# Designing a minibinder against a group 1 truncated hemoglobin

The target was a group 1 truncated hemoglobin from Pseudomonadota, a small helical protein of a family that binds heme.

Target sequence: MTTLFEKIGGQASVNAAIDPFYRRVLGDPYVSRFFEGVDMVKQAEKQRTFLTMAFGGPHNYSGLDMRKGHKHLVHEMGLNGTHFDHILAHLRSTLAGLGVGEALIAEVVAVAESTRADVLDL

The binder was a 70-residue minibinder, changed step by step, with each variant compared with the best design so far, the parent.

Starting binder sequence: NKKKKKAYAFVAFLNYLTLQILVKLYFGGGSDDFDFDSESFDPDDPEQKKLLEAHNKAQEKLFKILKELQ

In silico complex, binder last:
Amino acid sequence: MTTLFEKIGGQASVNAAIDPFYRRVLGDPYVSRFFEGVDMVKQAEKQRTFLTMAFGGPHNYSGLDMRKGHKHLVHEMGLNGTHFDHILAHLRSTLAGLGVGEALIAEVVAVAESTRADVLDL
Amino acid sequence: NKKKKKAYAFVAFLNYLTLQILVKLYFGGGSDDFDFDSESFDPDDPEQKKLLEAHNKAQEKLFKILKELQ
């Protein structure tokens, strides 16, 4: 039995999907409004530097600390199921654009859907 | 200020979501394969190393795209 990772084409397919996925998400007006009037290059570099300092070694808190920080951000900024739904639609569209068959897209989207409760802290 | 905090928060949210999807994709979603929340990252484990590399690459792409959208 082949894994879903292998069915979608393995690491090469994952790598190919990342760029168009993020471009769709960040180009979505429902999402992009968070970035209007903000120098996102400067803010992204601050966030990357912070994450590198916080998680940049063999530290025990890399996964747990990210989860704790994420919980607070979800509640403070009001991230909800609608934001999640937009992101899943973009994942679906990205895979379709790469020529992935509908049945396989449904499997990948189901994997992403299974993260909903954890990501939204439900 | 508040706008900067919200933008910062969404980038962190997107990074976390990407990580969770990659974990389930690489490890099949089973709790027995890898429990990211309860374990330290082990760079000597080949499967966790592949996951870290995929996540780092995704993060680099995100920052590149954010730079291009400026």

Nothing here was tested at the bench: the structures, and every statement about binding, are a model's predictions.

In the starting model, two binder helices lay on the target, joined by a loop that also touched it. Helix 1 carried most of the nonpolar contact. Its Phe10 sat among target Val25, Val31, Phe34 and Phe35, its Phe13 and Leu17 met target Ile87 and Val119, and its Ile21 met target Ala112. Its Tyr16 hydrogen-bonded to target Arg67 and Asp118. In the loop, binder Asp37 formed a salt bridge with target Arg67. On helix 2, Leu62, Ile65 and Leu66 lay against target Leu26, while Glu60 and Glu68 paired with target Arg48 and Arg23.

## 1. Leu14→Lys, Leu17→Arg, Ala58→Ser and Lys61→Ser

The combined Leu14→Lys, Leu17→Arg, Ala58→Ser and Lys61→Ser change was predicted to hurt binding badly, so the parent stayed. Binder Leu14 had touched target Val25, and Leu17 had sat against Phe84, Ile87 and Val119. Ala58 and Lys61 had both met target Ile18. The variant had no reliable modelled position, so its new contacts are unknown. A likely factor was placing two positive charges where leucines had met nonpolar residues, though the four mutations were not separated.

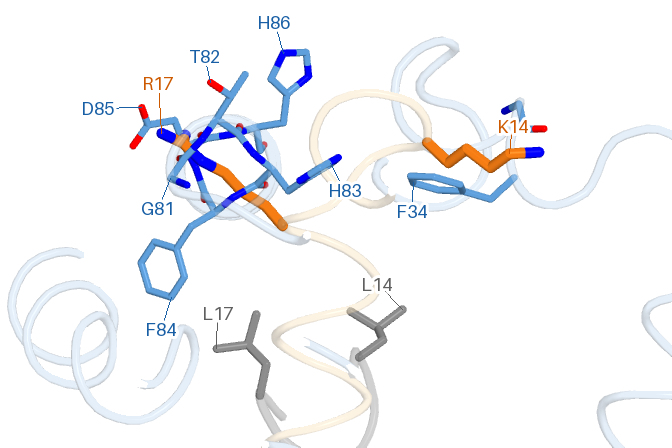
Binder Leu14→Lys and Leu17→Arg, laid onto the earlier pose near target Phe34 and Phe84, with old side chains gray, new ones orange and target residues blue. Throughout, dashed lines are the polar contacts of just the one model drawn; the description keeps to bonds found in a majority of the models.

## 2. Val11→Ala, Leu17→Phe and Phe63→Ile

Grafting Val11→Ala, Leu17→Phe and Phe63→Ile onto the parent was predicted to improve its grip on the target, and all three were carried forward. Phe17 kept the contacts with target Phe84 and Ile87 and added Phe21 and Ala112, while Val119 dropped out. Ile63 kept Ala44 and Arg48 and added Glu45. Ala11 exchanged Phe35 and Gln47 for Ala44. The larger aromatic ring at 17 probably suited its nonpolar surroundings, but the gain belongs to the trio.

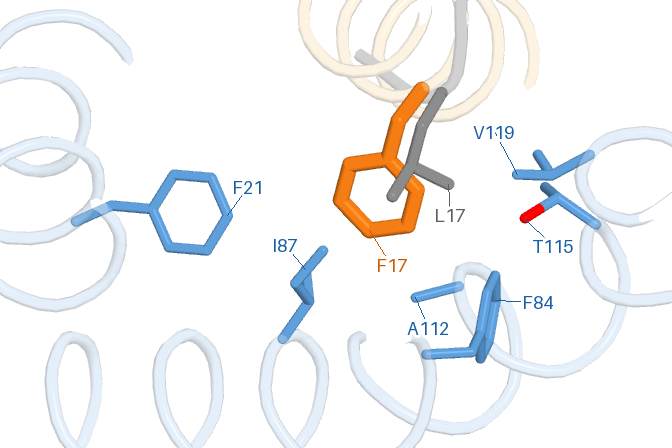
Binder Leu17→Phe beside target Phe21, Phe84, Ile87 and Ala112.

## 3. Gln20→Leu

My read on Gln20→Leu: probably a gain in affinity, and the mutation joined the parent. It was made alone, so the predicted gain is its own. Residue 20, on helix 1, touched target Thr115 both before and after. Since the contact itself did not change, the benefit may have come from leucine being less costly than glutamine to bury.

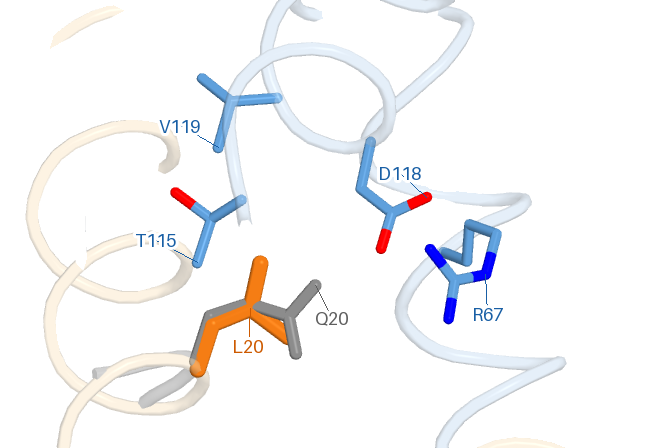
Binder Gln20→Leu near target Thr115 and Val119.

## 4. Tyr8→Phe, Ile63→Phe and Ile65→Leu

It was the Tyr8→Phe, Ile63→Phe, Ile65→Leu variant that was assessed here, and its predicted binding was far weaker than the parent's. The parent was kept. Tyr8 had lain against target Lys46, Gln47 and Leu73, with a hydrogen bond to Gln47. Ile63 had met Ala44, Glu45 and Arg48, and Ile65 had met Asp19, Tyr22, Arg23 and Leu26. The model could not place the variant reliably. Phenylalanine at 8 lacks the hydroxyl needed for that hydrogen bond, a possible contributor, but the shares of the three remain unknown.

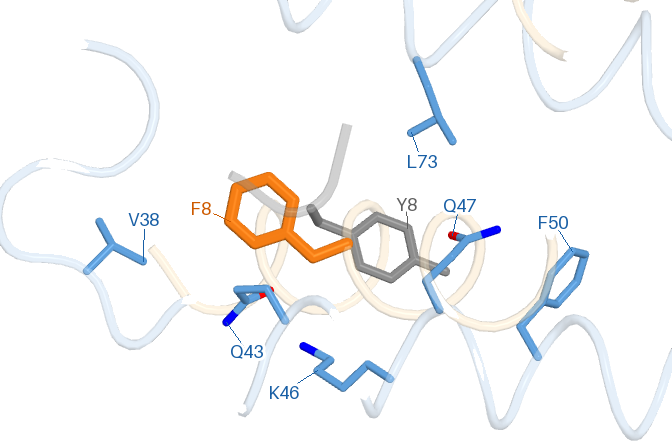
Binder Tyr8→Phe, laid onto the earlier pose near target Lys46, Gln47 and Leu73.

## 5. Tyr16→Phe

Swapping in Tyr16→Phe was predicted to leave the binder a weaker binder of the target, so Tyr16 stayed. Phe16 still touched target Met66, Arg67 and His70, and it gained Val119. Elsewhere, binder Lys5 lost its contact with target Glu76. The single mutation removed only a hydroxyl, so the loss probably reflects that group's polarity in a mixed polar and nonpolar setting, although the parent's pose showed no hydrogen bond from it.

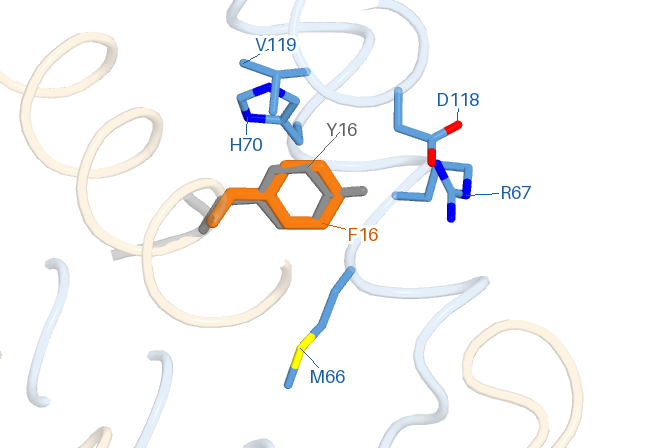
Binder Tyr16→Phe near target Met66, Arg67, His70 and Val119.

## 6. Glu39→Arg

The Glu39→Arg change was predicted to be roughly neutral for binding, and it was not carried forward. In the loop, Glu39 had made only slight contact with target Ser62 and Gly63. Arg39 formed a backbone-to-backbone hydrogen bond with Gly63, and binder Tyr16 regained its hydrogen bond to target Asp118. These additions brought no clear predicted benefit. With so little side-chain contact at 39, reversing its charge probably mattered little.

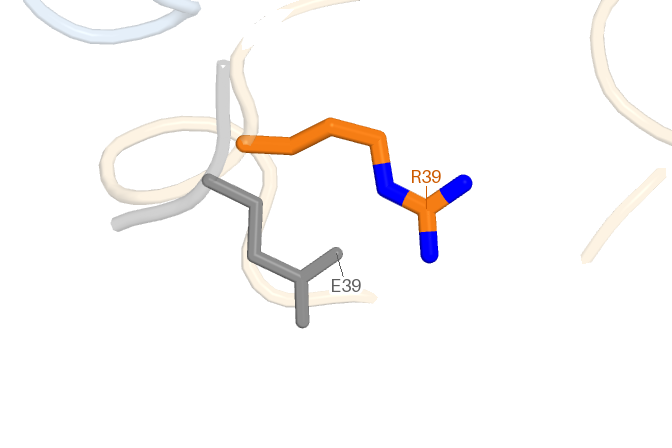
Binder Glu39→Arg, with no target residue close enough to be drawn.

## 7. Gln70→Leu

Grafting Gln70→Leu onto the parent was predicted to loosen its grip on the target greatly, so Gln70 remained. At the binder's C-terminal end, Gln70 had hydrogen-bonded to target Asp39 and touched Val41. The leucine variant had no dependable modelled pose. Leucine's side chain cannot hydrogen-bond, which may explain part of the loss, but hardly its full size.

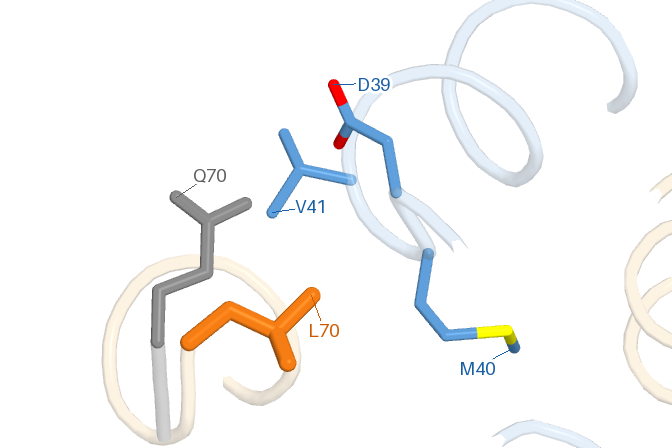
Binder Gln70→Leu near target Asp39, Met40 and Val41.

## 8. Ala12→Ser, Leu20→Phe and Ala58→Val

My read on Ala12→Ser, Leu20→Phe and Ala58→Val: probably a large loss in affinity, and the parent was unchanged. Ala12 had touched target Gln47, Leu20 had touched Thr115, and Ala58 had lain against Ile18 and Tyr22. No trustworthy pose emerged for the variant. Two of the mutations added bulk at positions already in contact, so crowding is possible, but nothing here isolates it.

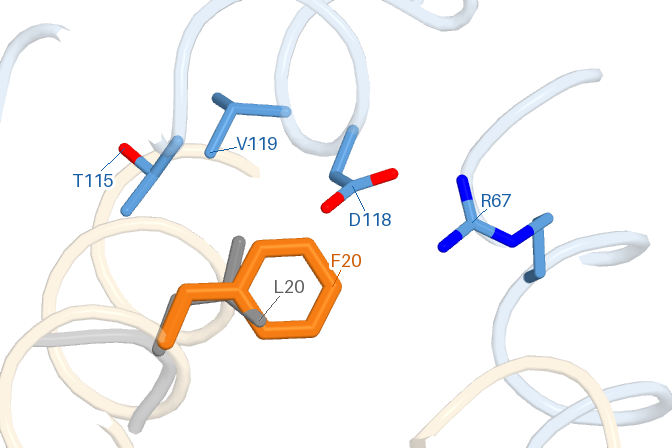
Binder Leu20→Phe near target Arg67, Thr115 and Val119.

## 9. Lys4→Leu

It was the Lys4→Leu variant that was assessed here, and its predicted binding was far weaker than the parent's. Lysine stayed. Near the start of helix 1, both Lys4 and Leu4 made only faint contact with target Val38 and Gln43. Elsewhere, binder Lys5 lost Glu76, Ala7 lost Gln43 and Ala11 lost Ala44. Those small shifts do not explain so large a predicted loss.

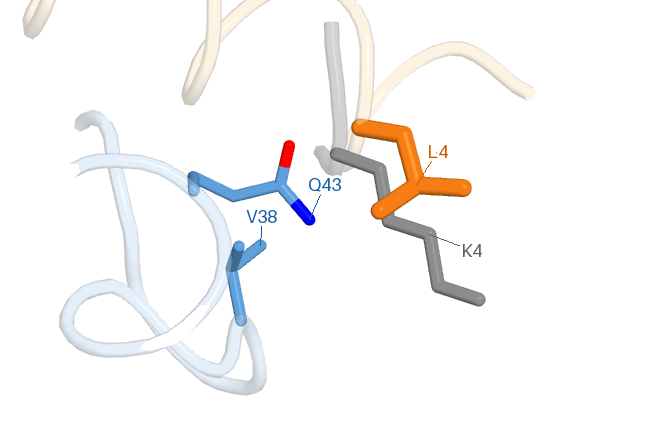
Binder Lys4→Leu near target Val38 and Gln43.

## 10. Lys4→Asn, Thr18→Lys and Ala58→Tyr

Swapping in Lys4→Asn, Thr18→Lys and Ala58→Tyr was predicted to leave a much weaker binder of the target, and the parent was retained. Lys4 had made slight contact with target Val38 and Gln43, Thr18 had hydrogen-bonded to Tyr22, and Ala58 had touched Ile18 and Tyr22. The variant could not be placed with confidence. Replacing small Ala58 with a large tyrosine may have caused crowding, but the three effects cannot be told apart.

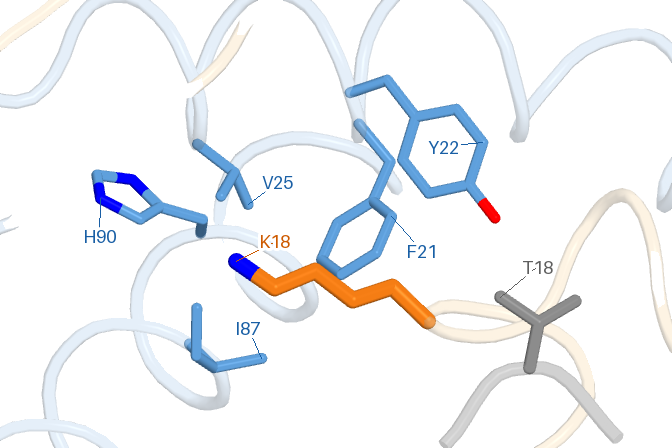
Binder Thr18→Lys, laid onto the earlier pose near target Phe21, Tyr22 and Ile87.

## 11. Lys5→Tyr, Asn15→Leu and Glu60→Asp

The combined Lys5→Tyr, Asn15→Leu and Glu60→Asp change was predicted to hurt binding severely, so none was kept. Lys5 had lain against target Glu76, Asn15 against Gln47 and Leu51, and Glu60 had formed a salt bridge with Arg48. The model offered no firm pose for comparison. Losing lysine's positive charge beside Glu76 was plausibly unfavorable, though its share is unknown.

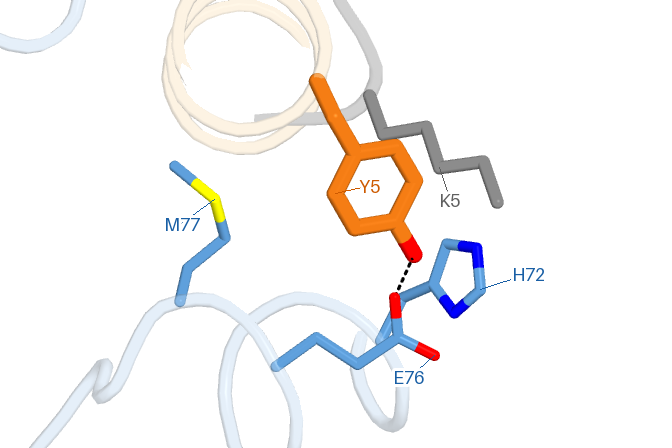
Binder Lys5→Tyr near target His72, Glu76 and Met77.

## 12. Lys4→Thr, Tyr8→Pro and Leu52→Met

Grafting Lys4→Thr, Tyr8→Pro and Leu52→Met onto the parent was predicted to loosen its grip on the target drastically. The parent remained. Tyr8 had hydrogen-bonded to target Gln47 and touched Lys46 and Leu73, Leu52 had met Phe55, and Lys4 had made only faint contact. The variant's pose was unreliable. Proline tends to disrupt a helix, and position 8 lies within helix 1, so it is the likeliest culprit, though untested alone.

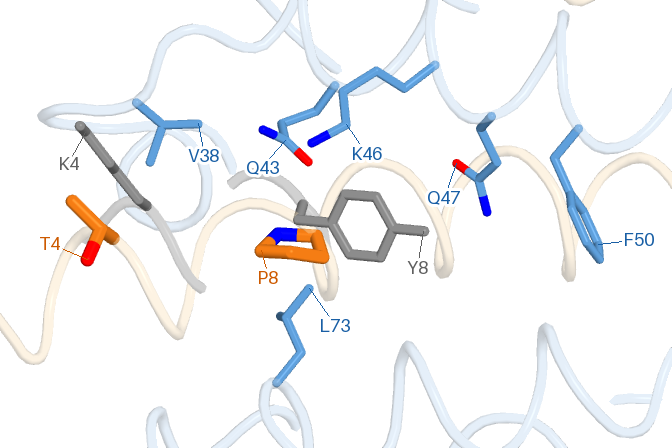
Binder Lys4→Thr and Tyr8→Pro near target Val38, Gln43, Lys46, Gln47 and Leu73.

## 13. Ile21→Asn, His55→Leu and Leu62→Met

My read on Ile21→Asn, His55→Leu and Leu62→Met: probably a large loss in affinity, with the parent again kept. Ile21 had touched target Ala112, Leu62 had met Tyr22 and Leu26, and His55 had only brushed Leu51 and Phe55. No pose could be trusted for the variant. Polar asparagine probably fitted poorly against nonpolar Ala112, but the other two mutations may also have contributed.

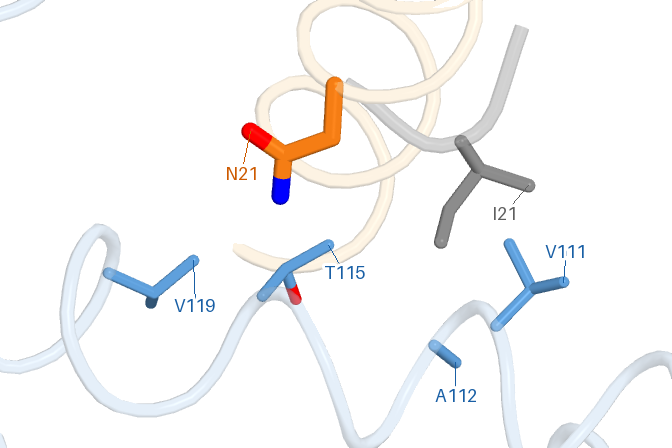
Binder Ile21→Asn, laid onto the earlier pose near target Val111, Ala112 and Val119.

## 14. Tyr26→Met, Asp37→Glu, Leu52→Ile and His55→Gln

It was the Tyr26→Met, Asp37→Glu, Leu52→Ile, His55→Gln variant that was assessed here, and its predicted binding was stronger than the parent's. All four mutations were carried forward. Met26 kept target Phe5 but lost tyrosine's hydrogen bond to Gln11. Glu37 kept the salt bridge with Arg67 and added a backbone-to-backbone hydrogen bond with Leu64, despite lying near the like charge of Asp118. Ile52 still met Phe55, and Gln55 now touched it more firmly. Keeping the negative charge at 37 probably helped preserve the interface, but the source of the gain is unresolved.

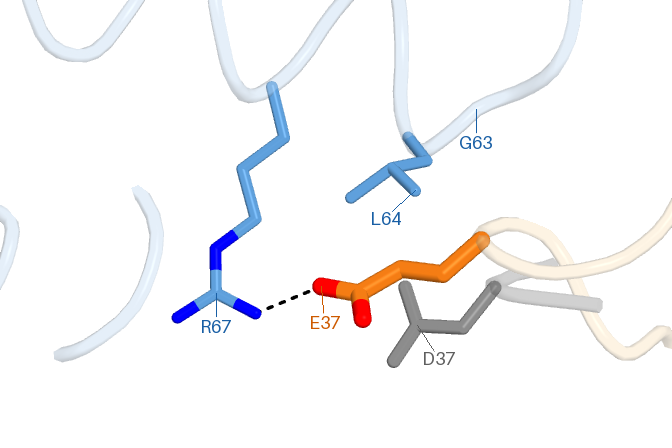
Binder Asp37→Glu near target Gly63, Leu64 and Arg67.

## 15. Phe13→Met, Pro43→Glu and Ala54→Ile

Swapping in Phe13→Met, Pro43→Glu and Ala54→Ile was predicted to leave a far weaker binder of the target, so the parent stood. Met13 kept Phe13's contacts with target His70, Leu79, Ile87 and Val119. Glu43 lost Pro43's slight touch on Phe55 and Gly56, whereas Ile54 gained Phe5 and strengthened its contact with Gln11. Binder Ala7 lost its backbone hydrogen bond with Phe34. Losing the aromatic ring at 13 may have mattered, but the contacts do not settle it.

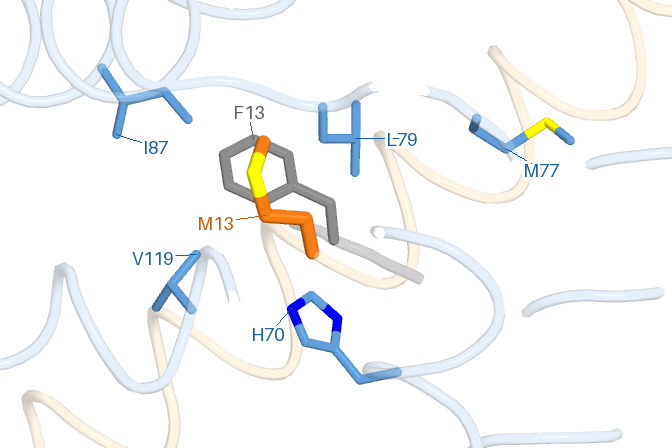
Binder Phe13→Met near target His70, Leu79, Ile87 and Val119.

## 16. Lys4→Phe, Leu25→Ile, Pro43→Ala and Lys67→Met

The combined Lys4→Phe, Leu25→Ile, Pro43→Ala and Lys67→Met change was predicted to hurt binding, and none was adopted. Phe4 gained clear contacts with target Val38, Lys42, Gln43 and Lys46. Ile25 kept Leu4 and Phe5, Ala43 lost its faint contact, and Met67 exchanged Val41 for Ala44. Elsewhere, binder Tyr8 lost its hydrogen bond to Gln47, and Lys5 lost Glu76. Those polar losses may have outweighed the new contacts.

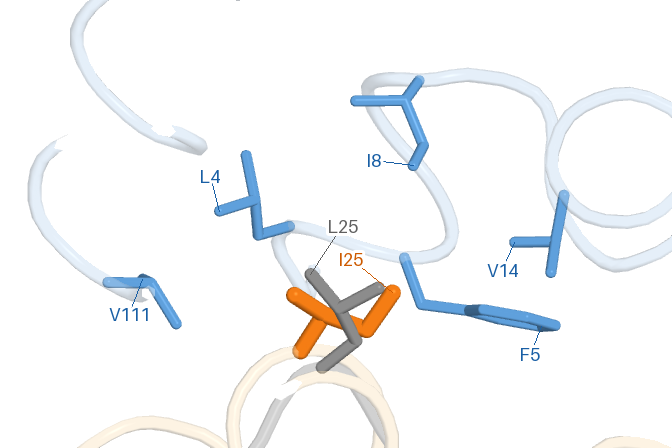
Binder Leu25→Ile near target Leu4, Phe5, Ile8 and Val111.

## 17. Glu39→Phe, Ser40→Asp, Gln59→Asn and Ile65→Leu

Grafting Glu39→Phe, Ser40→Asp, Gln59→Asn and Ile65→Leu onto the parent was predicted to loosen its grip on the target greatly, and the parent was kept. Phe39 gained a backbone-to-backbone hydrogen bond with target Gly63. Asp40 lost Asn60, and Asn59 kept Arg48 but lost Leu51. Leu65 exchanged Asp19 for Tyr22 while keeping Arg23 and Leu26. The shorter Asn59 probably reached less far, but these modest changes do not explain the size of the loss.

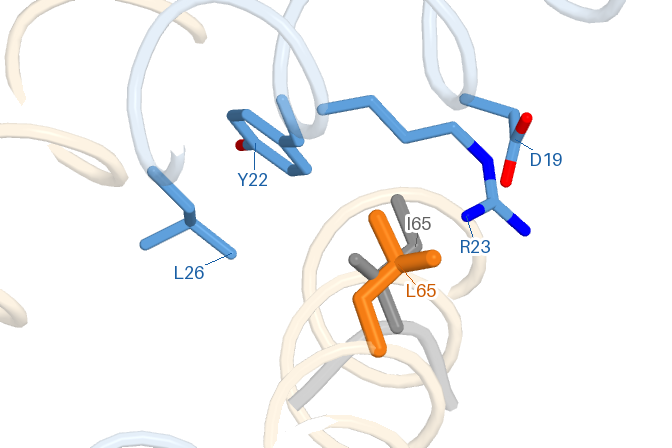
Binder Ile65→Leu near target Asp19, Tyr22, Arg23 and Leu26.

## 18. Phe10→Met, Ile21→Val and Lys50→Ala

My read on Phe10→Met, Ile21→Val and Lys50→Ala: probably a loss in affinity, and the parent was unchanged. Met10 kept target Val31, Phe34 and Phe35 but lost Met77. Val21 kept Ala112 but lost Val111, while residue 50 barely met Gln11 either way. Valine is smaller than isoleucine, which fits the lost contact at 21, but the trio's effects remain combined.

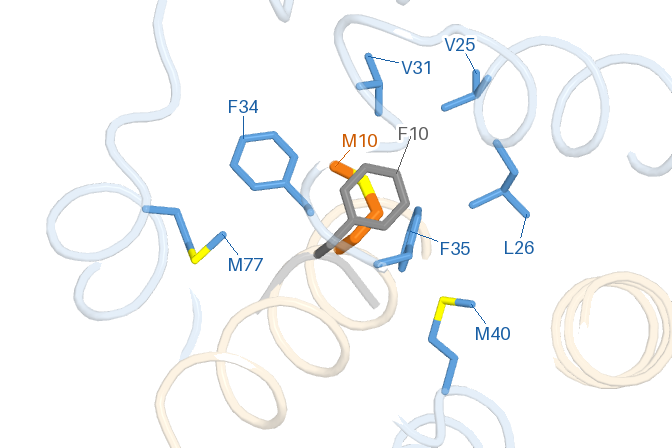
Binder Phe10→Met near target Val31, Phe34, Phe35 and Met77.

## 19. Ile21→Ser

It was the Ile21→Ser variant that was assessed here, and its predicted binding was far weaker than the parent's. Isoleucine stayed. Ile21 had lain against target Val111 and Ala112, and the serine variant had no dependable modelled pose. Serine is small and polar, so it probably gave up nonpolar contact there. This mutation was made alone, so the predicted loss is its own.

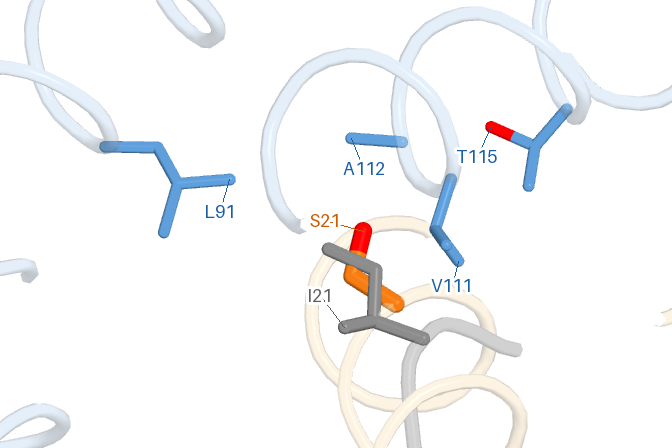
Binder Ile21→Ser near target Val111, Ala112 and Thr115.

## The best design and what this target wants

The best design was the parent left by step 14. It combined Val11→Ala, Leu17→Phe, Gln20→Leu, Tyr26→Met, Asp37→Glu, Leu52→Ile, His55→Gln and Phe63→Ile, and its predicted binding was far stronger than the starting design's.

Final binder sequence: NKKKKKAYAFAAFLNYFTLLILVKLMFGGGSDDFDFESESFDPDDPEQKKLIEAQNKAQEKLIKILKELQ

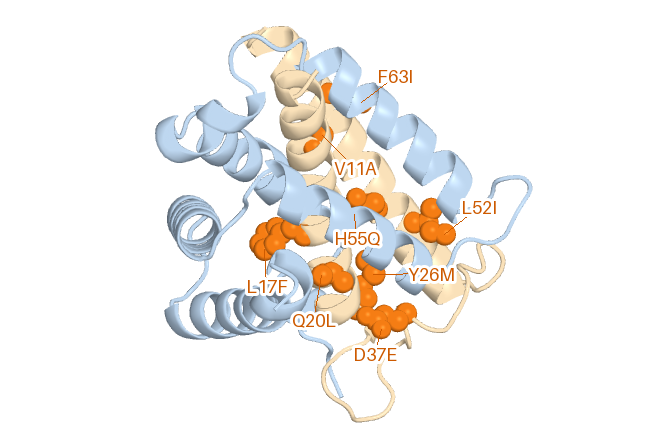
The whole final complex, with the target pale blue, the binder pale orange and the side chains that differ from the start shown as orange spheres.

The predictions favor a nonpolar face on helix 1. The clearest evidence came from single mutations: leucine was preferred to glutamine at 20, and isoleucine to serine at 21, beside target Val111 and Ala112. Phenylalanine at 17 appeared in a winning set, among target Phe21, Phe84, Ile87 and Ala112. Phenylalanines at 10 and 13 were also retained, though their methionine replacements were tested only in groups.

Some polar groups also deserved keeping. Alone, Tyr16→Phe and Gln70→Leu were both predicted to weaken binding. Lys4 was best left as lysine, although its contacts do not show why. A negative charge at 37 suited target Arg67, and Glu60 and Glu68 faced Arg48 and Arg23, although Glu68 was never varied. Position 39 tolerated arginine without clear benefit.

Avoid polar replacements at 21, and be wary of positive charge at 14 and 17, proline at 8 and any replacement of Ala58: each of these last cautions rests on grouped mutations. Finally, added contacts alone are a poor guide, since Phe4 gained several in a set that was still predicted to bind less well.